Scientist: What is the target, and where is the site?

Colleague: It is an aminoglycoside phosphotransferase domain-containing protein from Actinomycetes, possibly just one domain. The site is mostly helical, with loops that include the C-terminal tail.

Scientist: The target sequence is MIHGDAWQGNLVVPRSTDPVLLDLDKVSLGQREWDLVQLAVDYTDFRRITDSQYRDFVDAYGGYDVTRWSGYRVLADIQELRWVGFAIGRTDSGRAAAAEAHHRIACLRGSIPKPWTWTAL

The starting nanobody is QVQLVESGGGSVQAGGSLRLSCAASGSFSNFKAVGWFRQAPGKEREGVAALRTRFGIAYYADSVKGRFTVSLDNAKNTVYLQMNSLKPEDTALYYCAATKSFPFNPPGPGEYDYWGQGTQVTVSA

A model of the two together, with the target as the first chain:
């Protein structure tokens, strides 16, 4: 099992000129928003990336800030719910997985304010 | 349906370099994340690196940060793990893994749906 802080603190955000980021312009609408939400929640809900890092990401993707889109919160909530469901499905894997599932549920219920810290399972 | 095949393993002296490759039977553009894991004899499988394929965002274990680099070559449909400054502690069977789901960041091992057979890396003192 990868421990959260050691694993999650090693984020490397590519520069706007990196070829991988340029390939994002070729995907269809809809998939674009789903993909963008995955990183955007690290900014809005988990605060794992700074304002300047998030701005760099937005600029690298052509200036489109998915968090300003009216559908953002709905997609973000759905994705976070899916990650809660994943953790619930892992509760038989041990006490740590069960504790993580409980924590994620408390976050979604509003018992734990943002920003949240979730452990990768 | 999807098969992942690792290659590039071998023996090297400490301080040396190796580059592992992972090829998929389908396009890596259909995966949301790819990861590298390793398992040494008598130890649990541990995460080494992960790459979100759409944005090129990479994650590394502390033990390899600064020495290993994960990358994707879309033209060759191949994921790489460049391993520099290798240590005897890096000796392990290395696995490529992938998922089409939207995993957490970084993805946990349980979030990967497809796994390769592994390629052996042996680092001599």
């Amino acid at each position: 099992m990868i421990h959260g802080d050691a694993w999650q603190g090693n984020l490397v955000v590519p520069r706007s000129t990196d070829p991988v980021l340029l390939d994002l312009d070729k995907v269809s609408l809809g998939q674009r928003e789903w993909d963008l939400v995955q990183l955007a929640v690290d900014y809005t809900d988990f605060r794992r990336i700074t304002d300047s890092q998030y701005r760099d990401f937005v600029d690298a993707y052509g200036g489109y800030d998915v968090t300003r889109w009216s559908g953002y919160r709905v997609l973000a909530d759905i994705q976070e719910l899916r990650w809660v469901g994943f953790a619930i499905g892992r509760t038989d894997s041990g006490r740590a997985a069960a504790a993580e599932a409980h924590h994620r549920i408390a976050c979604l219920r509003g018992s734990i304010p943002k920003p949240w810290t979730w452990t990768a399972l | 349906q999807v098969q992942l095949v690792e290659s590039g393993g071998g023996s090297v002296q400490a301080g040396g370099s190796l580059r592992l490759s992972c090829a998929a039977s389908g396009s890596f553009s259909n995966f949301k994340a790819v990861g590298w894991f390793r398992q040494a004899p008598g130890k649990e499988r541990e995460g080494v690196a992960a790459l979100r394929t759409r944005f090129g965002i990479a994650y590394y274990a502390d033990s390899v940060k600064g020495r290993f680099t994960v990358s994707l070559d879309n033209a060759k449909n191949t994921v790489y793990l460049q391993m520099n400054s290798l240590k005897p502690e890096d000796t392990a069977l290395y696995y490529c893994a992938a998922t089409k789901s939207f995993p957490f960041n970084p993805p946990g091992p349980g979030e990967y749906d497809y796994w390769g057979q592994g390629t052996q890396v042996t680092v001599s003192a």

Colleague: Numbering is sequential along each chain. All structures and binding effects here are computed from a model of the interface, not measured. Mutated residues are always the binder's, and the partners they touch are the target's.

Scientist: Round one combines Phe55Leu, Tyr59Lys and Gly108Thr. In CDR2, Phe55 rests on Leu24, Asp35, Leu36 and Phe57, and Tyr59 on Leu11. In CDR3, Gly108 grazes Ala120 and Leu121.

Colleague: That is a large predicted loss. No reliable pose emerges, so contacts cannot explain it. The start remains the incumbent, our best design so far.

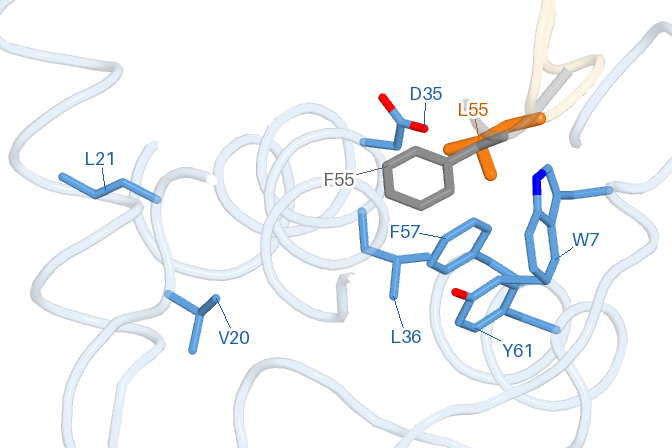
Phe55Leu near Asp35, Leu36 and Phe57, with the old side chain gray, the new orange and the target blue. In every panel, a dashed line is a polar contact in that particular model; the text counts only contacts that most of the models share.

Scientist: What about Phe104Trp? This CDR3 ring sits against Phe46, Trp83, Trp118 and Ala120.

Colleague: Predicted binding is essentially unchanged, so the incumbent stays. Tryptophan keeps those partners and adds Arg48, suggesting this aromatic pocket has spare room.

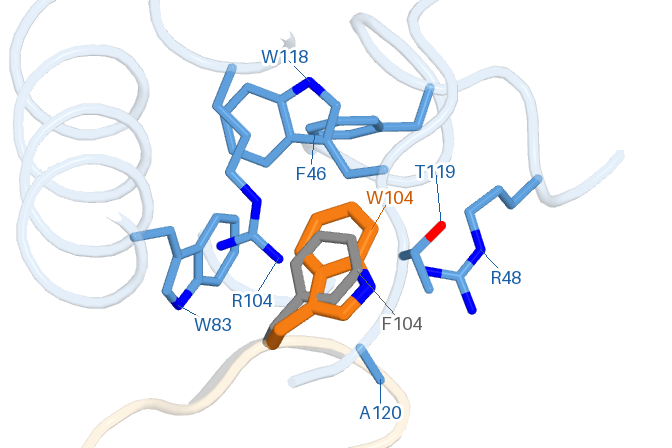
Phe104Trp among Phe46, Arg48, Trp83 and Trp118.

Scientist: Next are Arg52Leu, Gly56Asp and Asn105Gly. In CDR2, Arg52 brushes Gln38, and Gly56 brushes Pro14 and Val20. Asn105 hydrogen-bonds to Gln38, Asp42 and Arg48.

Colleague: The trio underperforms in silico. The pose shifts, Leu52 meets Gln38, Asp56 finds no stable partner and Gly105 loses the hydrogen bonds. Those bonds may matter, but no mutation is isolated.

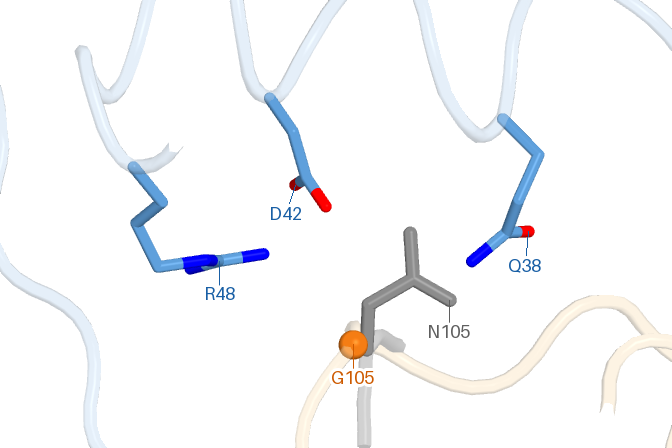
Asn105Gly beside Gln38, Asp42 and Arg48.

Scientist: And Phe102Tyr? This CDR3 residue lies against Trp34, Asp35 and Gln38, its backbone bonded to Trp83.

Colleague: It is predicted to strengthen binding and becomes the incumbent. Tyrosine still packs on Trp34 and Gln38 while hydrogen-bonding to Gln31 and Asp35, so its hydroxyl probably suits this polar edge. The binder's Ile57 also reaches the target's Phe57.

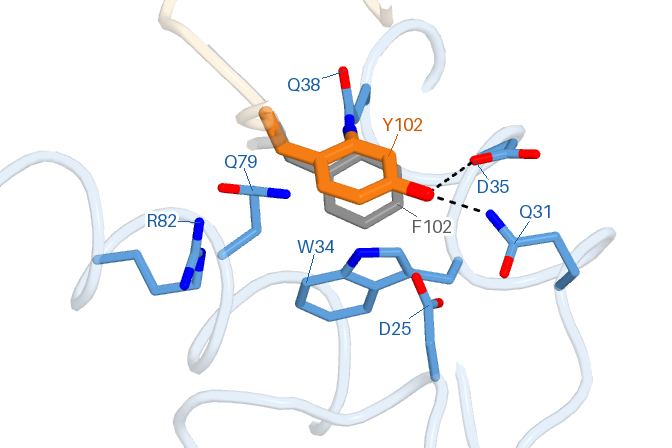
Phe102Tyr near Gln31, Trp34, Asp35 and Gln38.

Scientist: Now Tyr102Trp, Pro107Ala and Gly108Arg. Tyr102 makes those new bonds, while Pro107 and Gly108 skim the tail.

Colleague: Together they give a predicted loss. Ala107 meets Trp7 and Arg108 bonds to Leu121's backbone, but Trp102 gives up Gln31, Asp35 and Trp34. Losing the hydroxyl plausibly contributes.

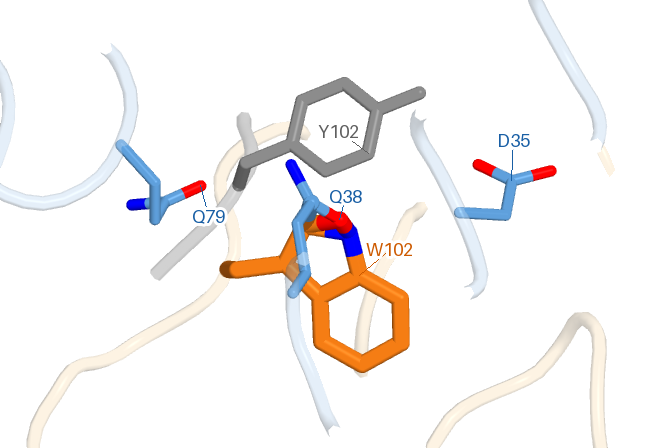
Tyr102Trp near Asp35, Gln38 and Gln79, with the old binder laid onto the new pose.

Scientist: How does Gly108Asn fare alone, given glycine's light touch on Ala120 and Leu121?

Colleague: It is predicted to weaken binding. Asn108 packs against Leu121, but the pose moves, and the binder's Pro103, Phe104 and Pro109 lose contacts with Trp83, Ala120 and Leu121, respectively. Asparagine may fit this spot poorly.

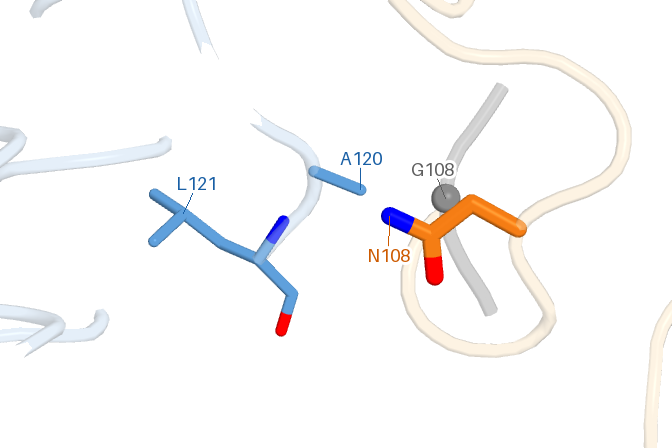
Gly108Asn beside Ala120 and Leu121.

Scientist: Consider Phe104Leu with Pro107Leu. Phe104 occupies the aromatic pocket, and Pro107 just reaches Ala120.

Colleague: The pair underperforms badly in silico. Leu104 keeps Phe46, Trp83 and Trp118 but loses Ala120, and Leu107 has no lasting contact. In the shifted pose, the binder's Tyr102 leaves Gln31 and Trp34. Leucine may underfill the pocket.

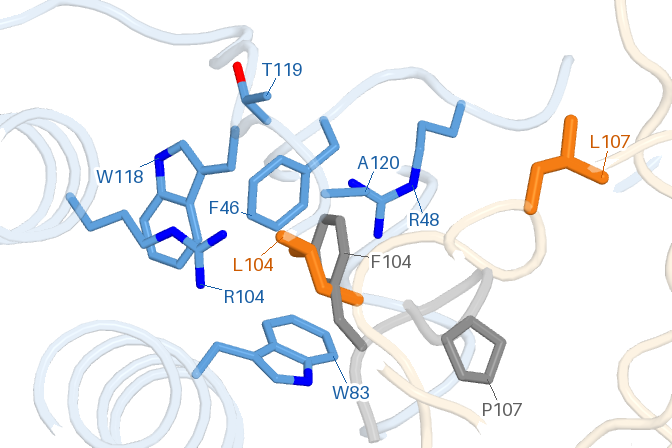
Phe104Leu and Pro107Leu, with Phe46, Trp83, Trp118 and Ala120.

Scientist: What does Pro107Arg do to that glancing contact with Ala120?

Colleague: The result is a predicted loss. Arg107 holds nothing steadily, the binder's Tyr102 again leaves Gln31 and Trp34, and its Arg52 sits near the target's like-charged Arg48. The effect seems indirect, perhaps through loop shape.

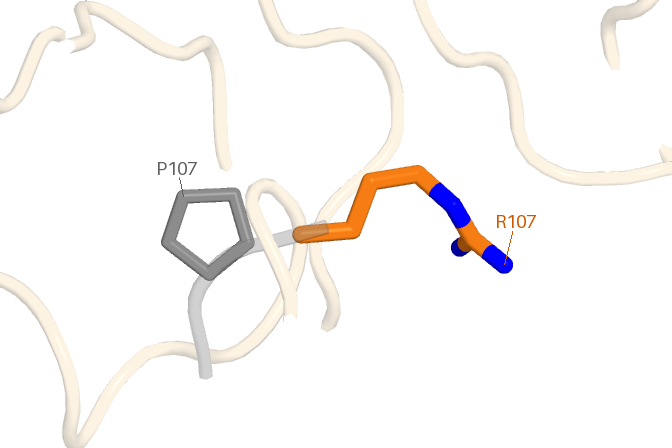
Pro107Arg, with the old binder laid onto the new pose and no target residue close enough to draw.

Scientist: Then Ile57Arg, in CDR2, where isoleucine nestles against the target's Leu39 and Phe57?

Colleague: Weaker binding is predicted. The pose shifts, and arginine only grazes Leu39, Arg48 and Ile49. A long, charged side chain probably suits this hydrophobic patch poorly.

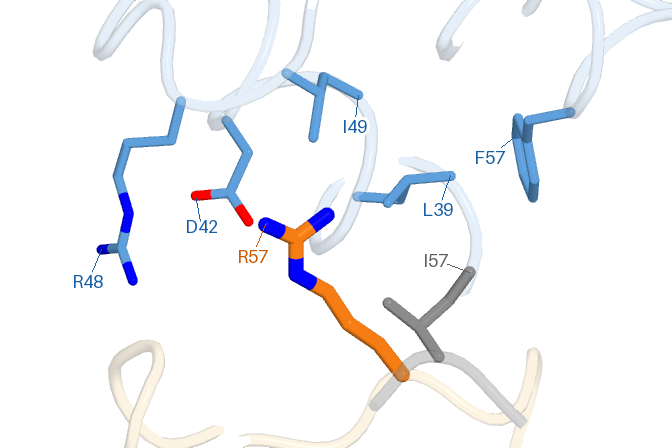
Ile57Arg near the target's Leu39, Arg48, Ile49 and Phe57.

Scientist: Take Tyr102Leu with Gly108Ile. Tyr102 bonds to Gln31 and Asp35, and Gly108 lies lightly against the tail.

Colleague: The predicted loss is large, with no dependable pose to inspect. Leucine lacks the ring and hydroxyl, but this pair cannot tell us which mutation is responsible.

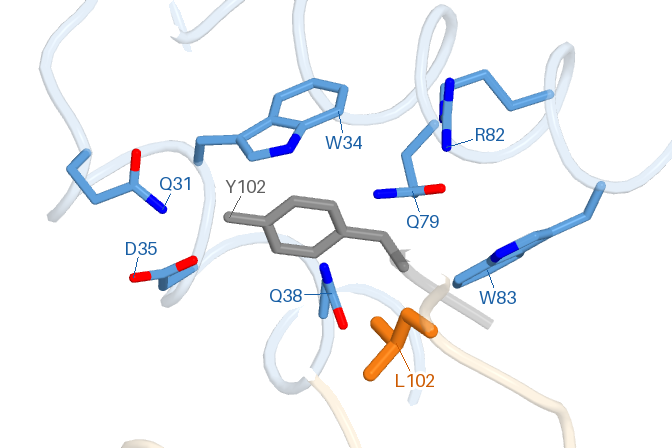
Tyr102Leu near Gln31, Trp34 and Asp35, with the variant laid onto the earlier pose.

Scientist: What of Arg52Ser, Arg54His and Glu111Tyr? Arg52 brushes Gln38, Arg54 in CDR2 forms a salt bridge with Asp35, and Glu111 in CDR3 leans on Phe86.

Colleague: They are predicted to weaken binding sharply. Tyr111 adds Trp83, but Ser52 loses touch and His54 scarcely reaches Asp35 or Tyr61. Histidine is shorter and mostly uncharged, so the lost salt bridge is a likely contributor.

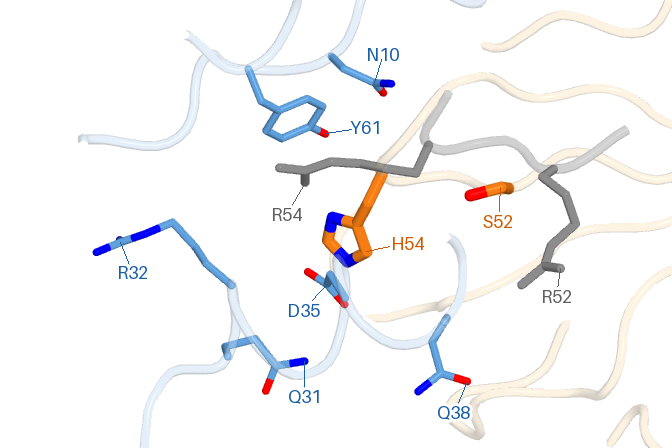
Arg54His and Arg52Ser, with Asp35, Gln38 and Tyr61.

Scientist: Next come Phe104Asp, Pro107Lys and Gly110Ala. Phe104 sits in its pocket, Pro107 skims Ala120, and Gly110 pairs backbones with Leu121.

Colleague: This set underperforms in silico. Asp104 forms salt bridges with the target's Arg48 and Arg104 but leaves Phe46 as the pose shifts. Lys107 still skims Ala120, and Ala110 adds Phe86 and Arg90. Charge pairing may not repay the lost aromatic packing.

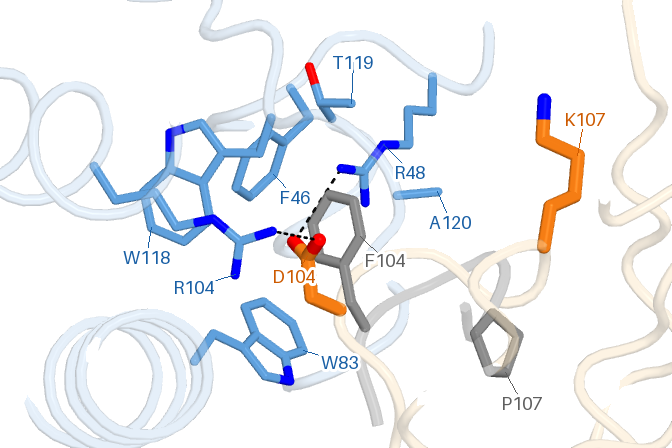
Phe104Asp and Pro107Lys, with the target's Phe46, Arg48, Trp83 and Arg104.

Scientist: Suppose Phe104Asp comes with Pro106Met and Gly110Asn instead. Pro106 lightly touches Arg48 and Ala120, and the other two start as before.

Colleague: That yields a predicted loss. In a shifted pose, Asp104 pairs with the target's Arg104 but abandons Phe46 and Trp118. Met106 rests on Arg48, and Asn110 loses Leu121. Removing the ring may again contribute.

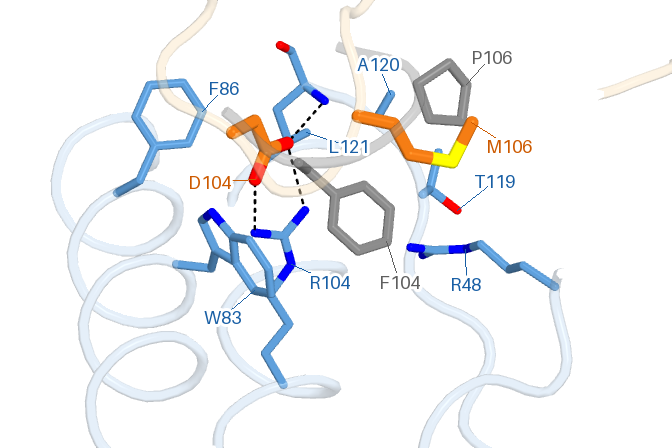
Phe104Asp and Pro106Met, with the target's Arg48, Trp83 and Arg104.

Scientist: And Gly108Ile by itself, beside Ala120 and Leu121?

Colleague: It causes a large predicted loss and leaves no credible pose, so it could account for round ten without Tyr102Leu. Threonine in round one also branches next to the backbone, a shape this loop may not accommodate.

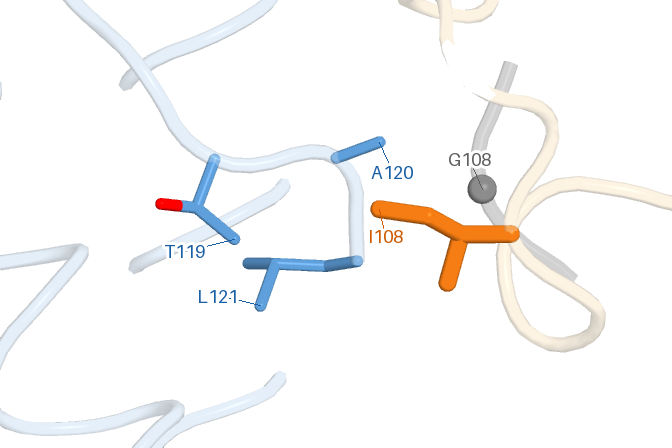
Gly108Ile near Thr119, Ala120 and Leu121, with the variant laid onto the earlier pose.

Scientist: How about Phe55Ile with Gly108Ser? In the incumbent, Phe55 contacts Asp35, Leu36, Phe57 and Tyr61, and Gly108 grazes the tail.

Colleague: The pair outperforms in silico and becomes the incumbent. The pose shifts, and Ile55 drops Leu36 but gains a backbone hydrogen bond to Tyr61. Ser108 touches Phe86 and bonds to Leu121's backbone. Arg108 made such a bond too, so serine's small size may matter, though the credit cannot be divided.

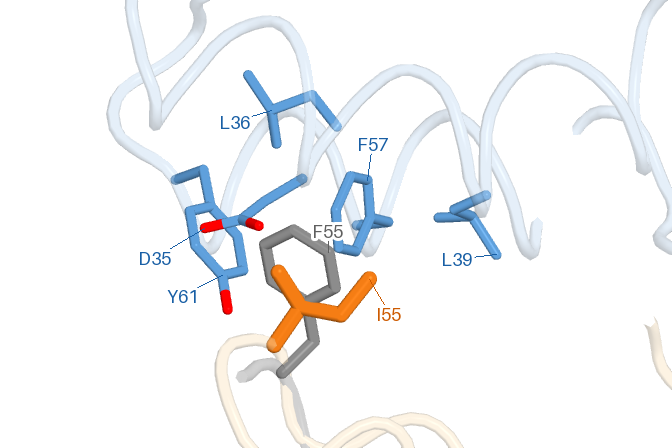
Phe55Ile near Asp35, Leu36, Phe57 and Tyr61.

Scientist: Now Arg52Lys, Phe104Trp and Pro107Leu. Arg52 brushes Gln38, Phe104 contacts Phe46, Trp83 and Trp118, and Pro107 skims Ala120.

Colleague: A predicted gain makes this the incumbent. Lys52 hydrogen-bonds to Gln38's backbone, Trp104 adds Arg48, Thr119 and Ala120, and Leu107 has no steady partner. Fuller pocket packing and the new bond may help. Yet Phe104Trp alone was neutral and Pro107Leu appeared in a large predicted loss, so context probably matters.

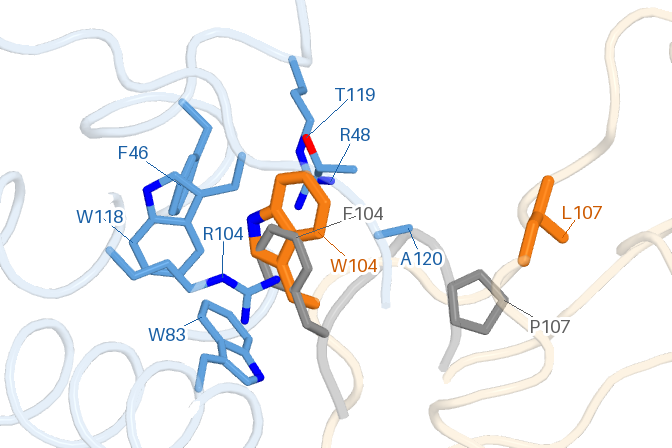
Phe104Trp and Pro107Leu, with Phe46, Arg48, Trp83, Trp118, Thr119 and Ala120.

Scientist: Which design is best overall?

Colleague: That one, carrying Arg52Lys, Phe55Ile, Phe102Tyr, Phe104Trp, Pro107Leu and Gly108Ser. It far outperforms the start in silico, with a confidently modelled interface.

Its sequence is QVQLVESGGGSVQAGGSLRLSCAASGSFSNFKAVGWFRQAPGKEREGVAALKTRIGIAYYADSVKGRFTVSLDNAKNTVYLQMNSLKPEDTALYYCAATKSYPWNPLSPGEYDYWGQGTQVTVSA

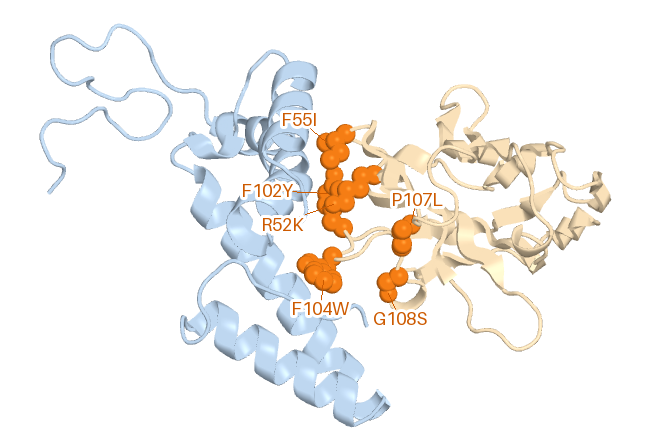
The final complex, with the target pale blue, the binder pale orange and side chains that differ from the start as orange spheres.

Scientist: So what does this target want from a binder?

Colleague: The predictions favor tyrosine at binder position 102, bonding to Asp35, and a large aromatic at 104 among Phe46, Trp83 and Trp118. In CDR2, they favor arginine at 54 to pair with Asp35 and hydrophobic side chains at 55 and 57 against the target's Phe57. Position 108 seems to need glycine or serine beside Leu121. Lys52 and Asn105 belong to the best design, though neither is tested alone.

The predictions argue against isoleucine or asparagine at 108 and arginine at 57 or 107. Less directly, since these came in combinations, they discourage losing the ring at 104, the hydroxyl at 102 or the salt bridge at 54.